Engineer: A phenylalanine sits on a helix of the toxin RelG, amid a site rich in lysine and arginine. That site is our target, and the binder is a nanobody.

Target sequence: MKYEVDYPEKIFKRDFRPLSPEIRKKIKKLIEDEIAFNPFKVGKPLSGNLKGYRSFRTKDCRIVYRINIAEHKIIPASVGYRKDVYDKIPLDLL

Starting design: DVQLQASGGGSVQAGGSLRLSCVASQNLDDDYLLGWYRQVPGSQRERVALIFGDVDFYAGSVEGRFTISRDNAKNSIYLQMNNLKPEDSAVYYCRANDEGDYWGQGTQVTVSS

The two are predicted to dock like this:
């Protein structure tokens, strides 16, 4: 059963705005059409300061997210080009 | 600084359609986070749809039925609402957010069974 995607408001201007229109559409599609259908399998769990988050990655970009099992939602925490995403995870989402 | 005027609400039977409009007092460029929210009395205002540049996003309860769009030439944001259900009844508010956070006055949508 597909998870609902709950986009935090800050992700748009912080993470989506620097991306090309092409990459924005690709990231939306990956979140909604891949991660939301199988969030426990497609992303790898993270550790350390990122404990509780998962990372989904392609050649071009990475998506960091967490899963709210009780509400049946995934919450994208950070998106961006491959090398920039891990440094931008907002701790206030924990 | 930005003023938003919402319109297009009304009464419709379940299964019907409505189109909400929101006119801004100035041009809304691609840096604005634009959206529609709704509220029933006694509940929190909830996000319905957002548009940022060319990418649109929807609450799960309206996905496939509602479409947000923008017309930069008319400084306008729209919400096309199809296959309306009684649970869609609410006051709908448009929002524009960049450096500031601006809200329309609301327009009532009532869907009868």
């Amino acid at each position: 059963m597909k998870y609902e995607v709950d986009y935090p408001e800050k992700i748009f201007k912080r993470d989506f705005r620097p991306l090309s229109p092409e990459i924005r559409k690709k990231i939306k599609k990956l979140i909604e059409d891949e991660i939301a259908f199988n969030p426990f399998k497609v992303g790898k769990p993270l550790s350390g300061n990122l404990k509780g988050y998962r990372s989904f990655r392609t050649k071009d970009c990475r998506i960091v997210y967490r899963i709210n099992i009780a509400e049946h939602k995934i919450i994208p925490a950070s998106v961006g080009y491959r090398k920039d995403v891990y440094d931008k995870i907002p701790l206030d989402l924990l | 600084d930005v003023q938003l005027q919402a319109s297009g609400g009304g009464s419709v039977q379940a299964g019907g359609s409505l189109r909400l409009s929101c006119v801004a007092s100035q041009n809304l460029d691609d840096d604005y986070l634009l959206g529609w929210y709704r509220q029933v009395p006694g509940s929190q205002r909830e996000r319905v749809a957002l548009i940022f540049g060319d990418v649109d996003f929807y609450a799960g309860s309206v996905e496939g039925r509602f479409t947000i769009s923008r017309d930069n030439a008319k400084n306008s944001i729209y919400l096309q609402m199809n296959n309306l259900k009684p649970e869609d009844s609410a006051v709908y508010y448009c929002r524009a957010n960049d450096e500031g956070d601006y809200w329309g006055q609301g327009t009532q949508v009532t869907v009868s069974s």

Analyst: That phenylalanine is target F12, with Y7 and F16 nearby. Numbering is sequential along each chain, not an antibody scheme. Every structure and binding outcome here is a computed prediction, with no assay behind it.

Engineer: The first candidate is D54S+F57Y, in CDR2. Binder D54 rests against target K25, and binder F57 against target Y7, F12, F16 and K28. Would you expect this to loosen the hold?

Analyst: Yes, the predicted hold is far looser, and no reliable pose emerges. Removing a charge beside lysine or adding a hydroxyl among aromatic rings could be responsible. The starting design stays.

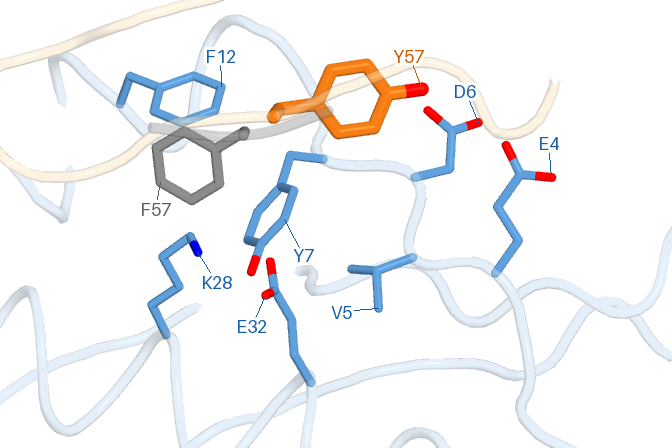
F57Y near target Y7, F12 and K28, with the old side chain gray, the new one orange and target residues blue. Throughout, dashed lines are the polar contacts of just the one model drawn; the discussion ignores those that don't recur across predictions.

Engineer: Take F52Q+D56Q, also in CDR2. F52 contacts target F12, K13, F16 and R17; D56 makes a salt bridge and a backbone hydrogen bond with target K28. Would this outcompete the starting design?

Analyst: No, it is predicted to lose badly, and its placement is uncertain. The glutamines remove an aromatic face and a charge together, so their costs cannot be separated.

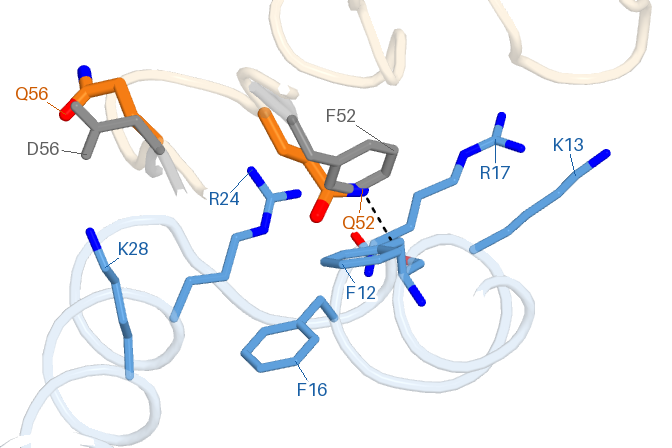
F52Q+D56Q with target F12, F16, R17 and K28.

Engineer: L33, in CDR1, lies against target E9 and F12, G53 in CDR2 grazes target R24, and D56 pairs with target K28. What is the expected outcome of L33G+G53N+D56N?

Analyst: Binding is likely much impaired, with no dependable pose. Glycine strips a side chain from beside target F12, and the loop may need its own glycine at 53 to bend.

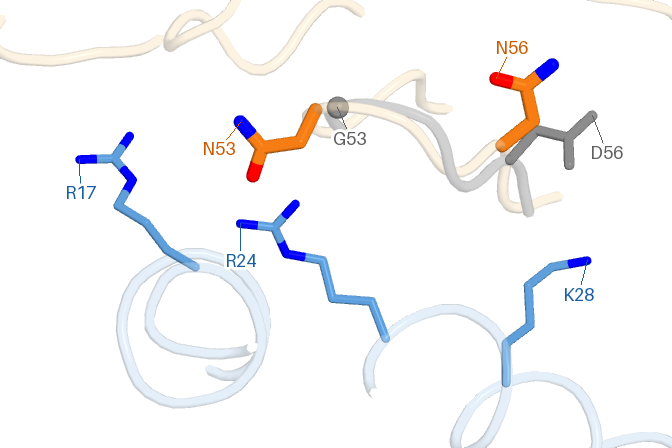
D56N and G53N with target R17, R24 and K28.

Engineer: L33I+D56P+F57V changes the leucine on target F12, the partner of target K28 and the ring against target Y7. Should the grip weaken?

Analyst: Yes, greatly, and the prediction settles on no clear arrangement. Proline constrains the backbone, while valine may be too short to replace the ring.

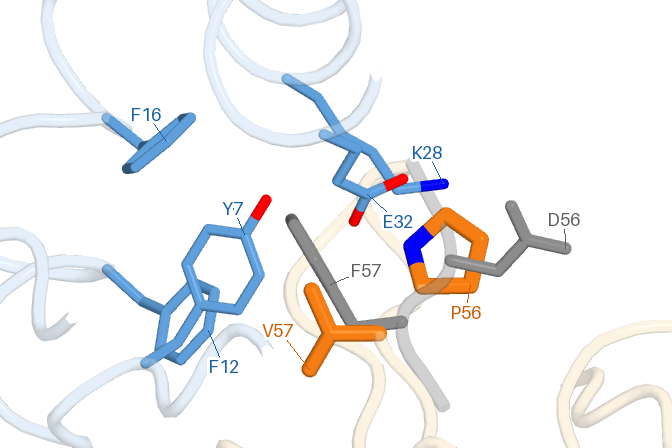
F57V and D56P with target Y7, F12, F16 and K28.

Engineer: In D56I+D98E, D56 starts out paired with target K28, and the backbone of D98, in CDR3, hydrogen-bonds to target K13. Would the variant win the target?

Analyst: No, it would plausibly lose. I56 keeps the backbone bond without the salt bridge, and E98 bonds to target R17 instead. Binder Y37 and R47 gain contacts with target E9, but F52 leaves target F12 and N97 loses its bond to target K13. That rearrangement may cost more than it returns.

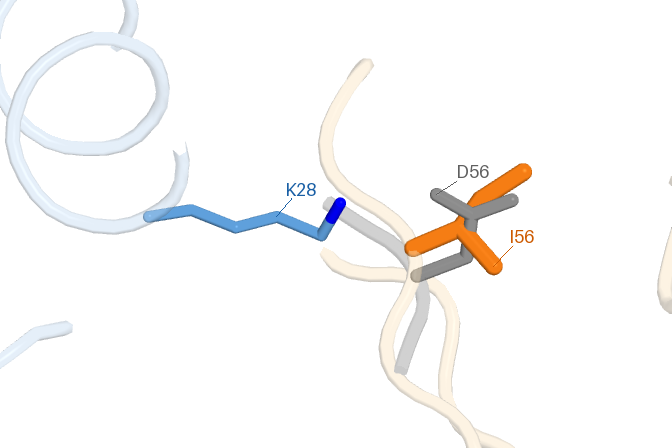
D56I beside target K28.

Engineer: What is expected of L33Y+F57D? L33 touches target E9 and F12, and F57 lies among the target's aromatic rings.

Analyst: Likely far weaker binding. Y33 adds contact with target K13. D57 forms a salt bridge with target K28, but D56 loses its own, and D57 sits near the like-charged target E32 while giving up target F12 and F16. A charge seems a poor replacement for that packing.

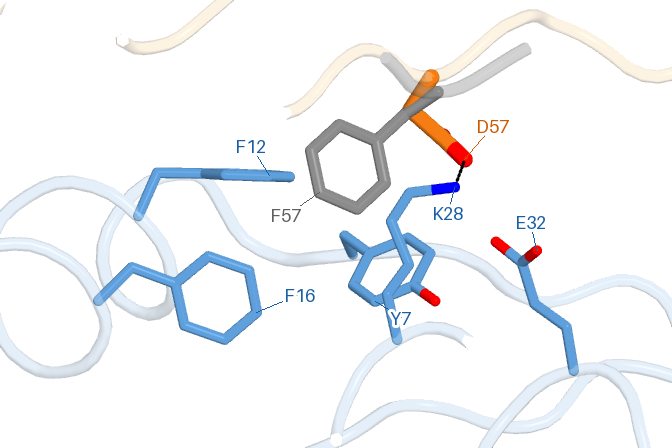
F57D with target Y7, F12, F16, K28 and E32.

Engineer: Next is L50W+F57L. L50, in CDR2, rests on target F12, as does F57. Would you expect a looser hold?

Analyst: Yes, a much looser one, with no trustworthy pose. Tryptophan may crowd target F12, and leucine lacks the flat face of phenylalanine. The starting design remains the best design so far.

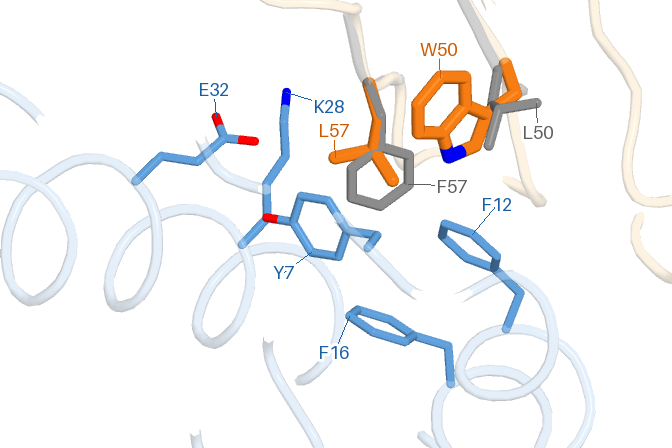
F57L+L50W with target Y7, F12 and F16.

Engineer: Consider F52W+V55D+D98K. F52 touches target F12, K13, F16 and R17; V55, in CDR2, touches target R24, K25 and K28; D98 bonds to target K13 through its backbone. Would this outcompete the best design so far?

Analyst: Yes, plausibly it would, and all three substitutions carry forward. W52 gives up target K13 but reaches R24, D55 forms a salt bridge with target K25, and K98 only brushes target R17. Framework Y37 and R47 engage target E9, while F57 loses target F16. A broader ring and an acid among basic residues both make sense, though neither is tested alone.

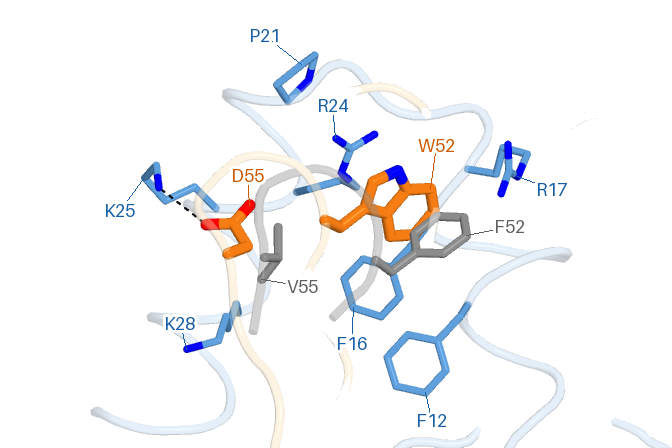
F52W and V55D with target F12, F16, R17, R24 and K25.

Engineer: Y32, in CDR1, has no lasting target contact, and D56 now holds target K28 only through its backbone. What is the forecast for Y32F+D56V?

Analyst: Binding is likely improved, and this becomes the best design so far. F32 still makes no steady contact and V56 keeps the same backbone bond, so the contacts do not explain the gain.

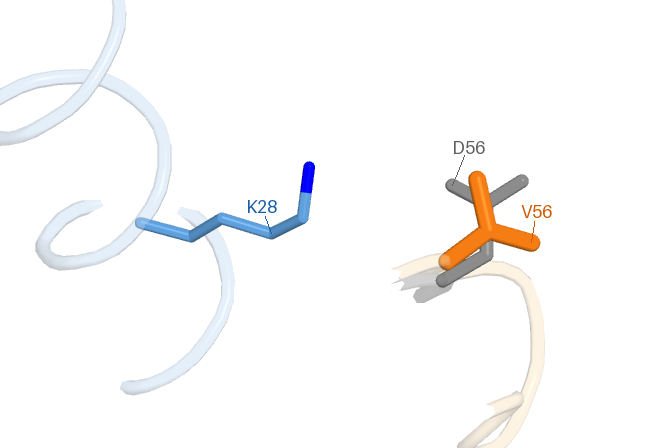
D56V beside target K28.

Engineer: Now L33M+N97D. L33 sits on target F12, while N97, in CDR3, leans on target K13 and hydrogen-bonds to target R17. Would you expect these to loosen the hold?

Analyst: No, they are predicted to tighten it, and both are kept. M33 reaches target F12 and K13. D97 forms salt bridges with target K13 and R17, retaining a backbone bond to the latter, and D55 adds a bridge to target R24. An acid between two positive side chains is a plausible reason, though flexible methionine may contribute.

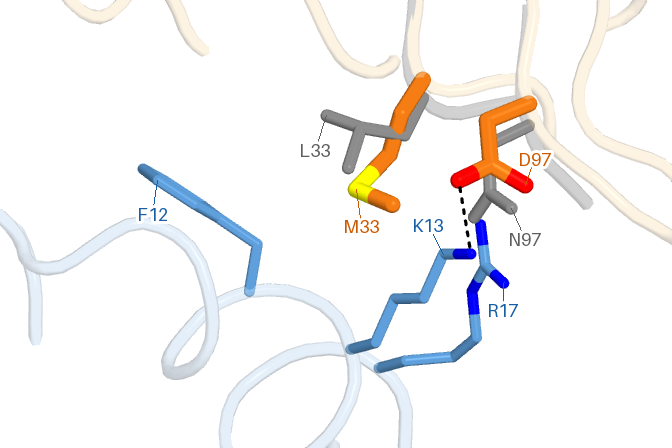
N97D+L33M with target F12, K13 and R17.

Engineer: W52 now covers target F16, R17 and R24, F57 meets target Y7, F12 and K28, and the K98 backbone bonds to target R17. Would W52Y+F57I+K98R beat the best design so far?

Analyst: No, it is expected to fall far behind, without a convincing pose. Shrinking both aromatic side chains probably removes too much packing.

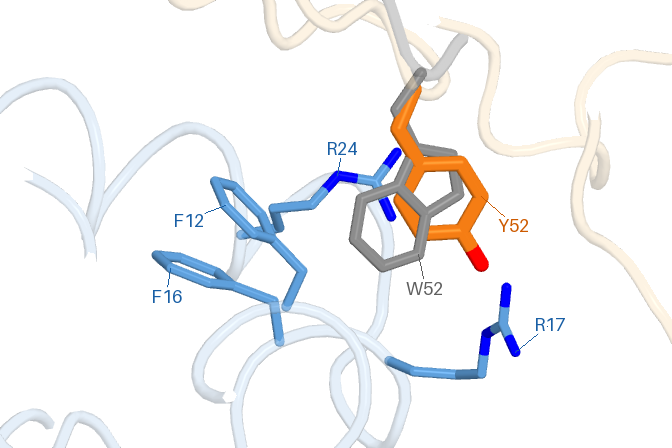
W52Y laid onto the earlier design's pose, with target F16, R17 and R24.

Engineer: Give the expected outcome of L50G+D54E+F57W. L50 and F57 both touch target F12, and D54 now has a salt bridge to target K25.

Analyst: Binding is likely much impaired. W57 keeps the ring's contacts and adds target F16, but G50 loses hold of target F12 and E54 hardly reaches target K25. The bridges from D55 to target R24 and D97 to target R17 also go. Extra bulk at 57 apparently cannot cover those losses.

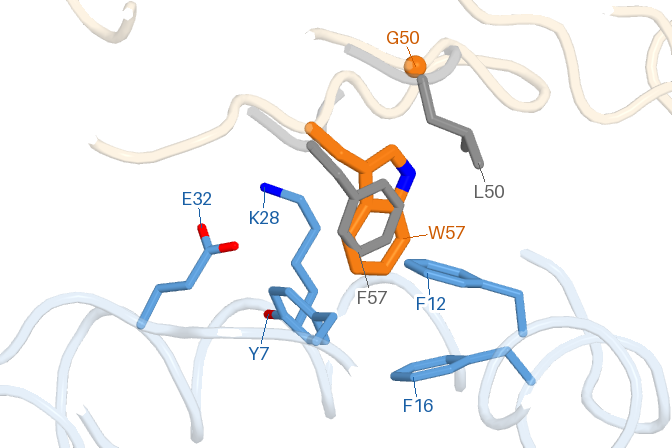
F57W and L50G with target Y7, F12, F16 and K28.

Engineer: G53 has no steady partner, D54 pairs with target K25, and F57 packs against target Y7, F12 and K28. Should G53L+D54T+F57L weaken the grip?

Analyst: Yes, sharply, and the model cannot place it with confidence. The loop loses a flexible glycine, a charge and a ring, any of which might matter.

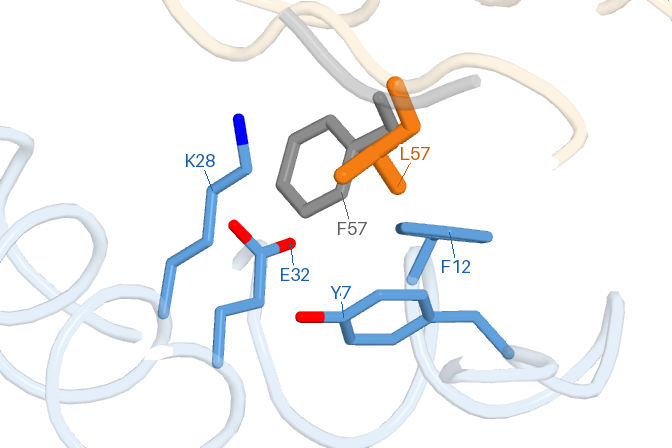
F57L with target Y7, F12 and K28.

Engineer: M33 touches target F12 and K13; D55 bridges target R24 and K25 and leans on K28. Would M33Y+D55W compete better for the target?

Analyst: No, it would plausibly lose by a wide margin. Y33 retains only target F12. W55 lies against target F16, R24 and K28, but the salt bridges vanish, as does the V56 backbone bond. This basic patch seems to favor charge over bulk.

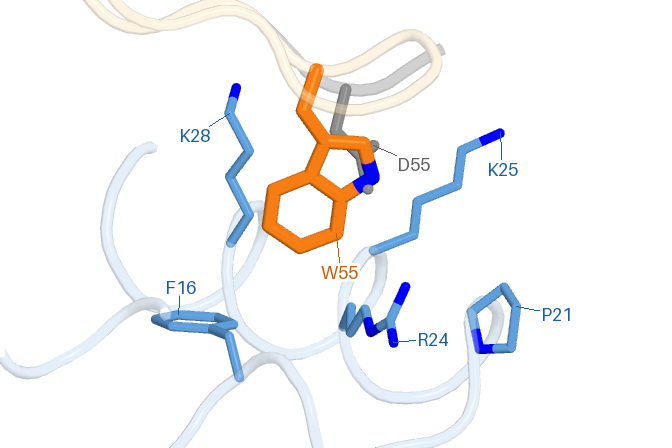
D55W with target F16, R24, K25 and K28.

Engineer: What is predicted for G53Y+F57G? G53 makes no regular contact, and F57 sits against target Y7, F12 and K28.

Analyst: Much poorer binding, and no settled pose. A ring added at 53 is unlikely to fill the space left at 57, and may distort the loop.

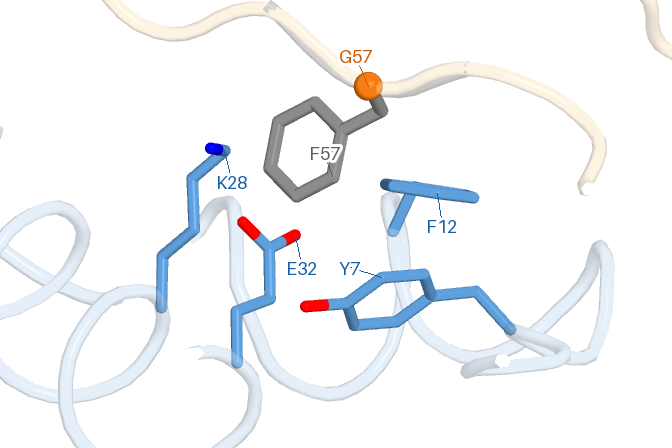
F57G laid onto the earlier design's pose, with target Y7, F12 and K28.

Engineer: G53Q+D97P changes that same glycine and the aspartate bridging target K13 and R17. Would you expect the hold to slacken?

Analyst: Yes, the predicted drop is large, and the pose is unresolved. Proline cannot make those salt bridges and may reshape CDR3, though the substitution at 53 could share the blame.

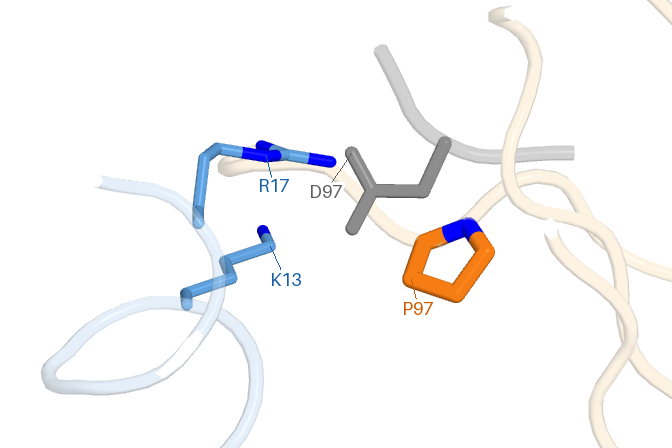
D97P laid onto the earlier design's pose, with target K13 and R17.

Engineer: L50 packs against target F12, while D101, in CDR3, just skims target K13. Would L50A+D101P displace the best design so far?

Analyst: No, it would plausibly lose. A50 has no steady target contact, and P101 still only skims target K13. M33 also loses target K13, and D55 its bridge to target R24. Alanine probably leaves a gap beside target F12.

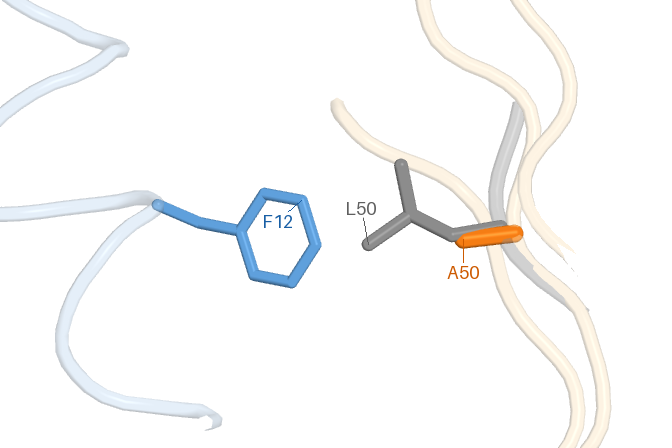
L50A beside target F12.

Engineer: What outcome do you expect for M33W+D54Q+F57I? M33 meets target F12 and K13, D54 pairs with target K25, and F57 touches target Y7, F12 and K28.

Analyst: Likely a severe loss of binding. I57 keeps the same neighbors, but W33 drops target K13, Q54 has no stable partner, and D55 loses its bridge to target K25. Leaving that lysine without either aspartate may be costly.

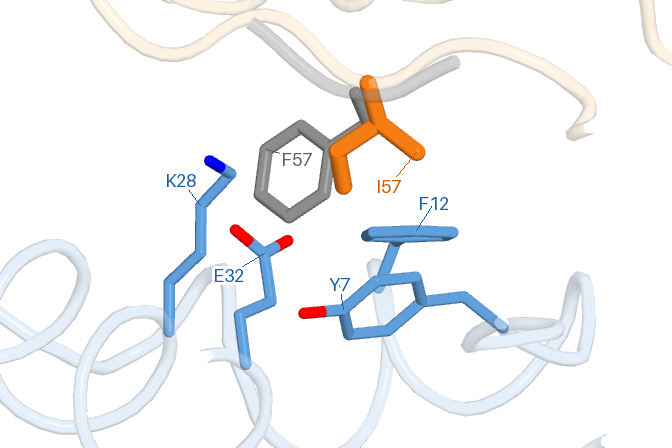
F57I with target Y7, F12 and K28.

Engineer: V56 bonds to target K28 through its backbone, and D97 bridges target K13 and R17. Would you expect V56K+D97I to loosen the hold?

Analyst: Yes, it is predicted to loosen. K56 preserves the backbone bond, but I97 merely packs against target K13, and M33 loses that contact. The missing salt bridges are a likely cause, and another positive charge near target K28 may not help.

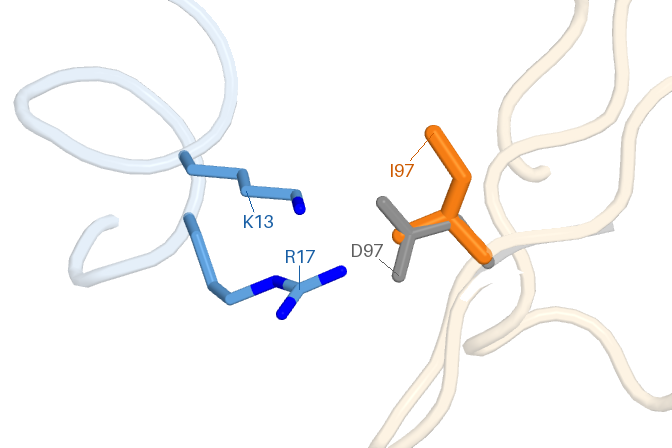
D97I with target K13 and R17.

Engineer: Which design comes out best overall?

Analyst: The one carrying Y32F+L33M+F52W+V55D+D56V+N97D+D98K. It is predicted to bind far better than the starting design, with a confidently modelled interface.

Final design: DVQLQASGGGSVQAGGSLRLSCVASQNLDDDFMLGWYRQVPGSQRERVALIWGDDVFYAGSVEGRFTISRDNAKNSIYLQMNNLKPEDSAVYYCRADKEGDYWGQGTQVTVSS

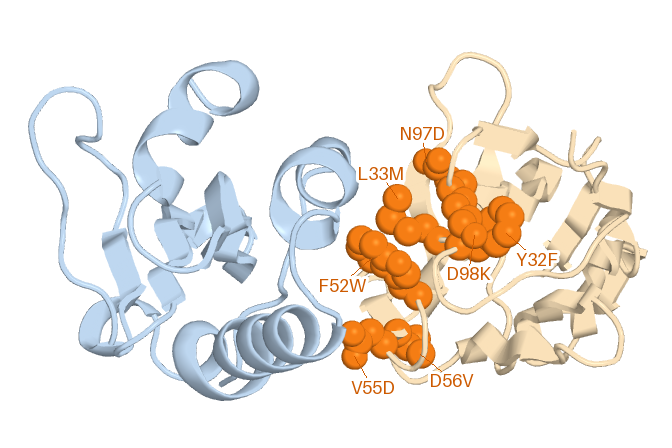
The whole final complex, with the target pale blue, the binder pale orange and side chains that differ from the start as orange spheres.

Engineer: So what does this target want from a binder?

Analyst: The predictions favor hydrophobic packing around its aromatic residues, bordered by acids facing its basic ones. Binder M33, L50 and F57 surround target F12, with F57 also meeting target Y7, and the broad W52 ring covers target F16, R17 and R24. Aspartate suits 54 and 55, facing target K25 and R24, and 97, between target K13 and R17. Binder Y37, R47 and R95 engage target E9. Positions 56 and 98 bond through the backbone and need not be acidic.

The predictions disfavor shrinking or greatly enlarging L50, putting rings at 33, and removing the aspartates at 54, 55 or 97. Every candidate that replaces F57 or G53 fares far worse. Because substitutions always come in groups, these preferences are inferences, but the predictions favor keeping both that phenylalanine and that glycine.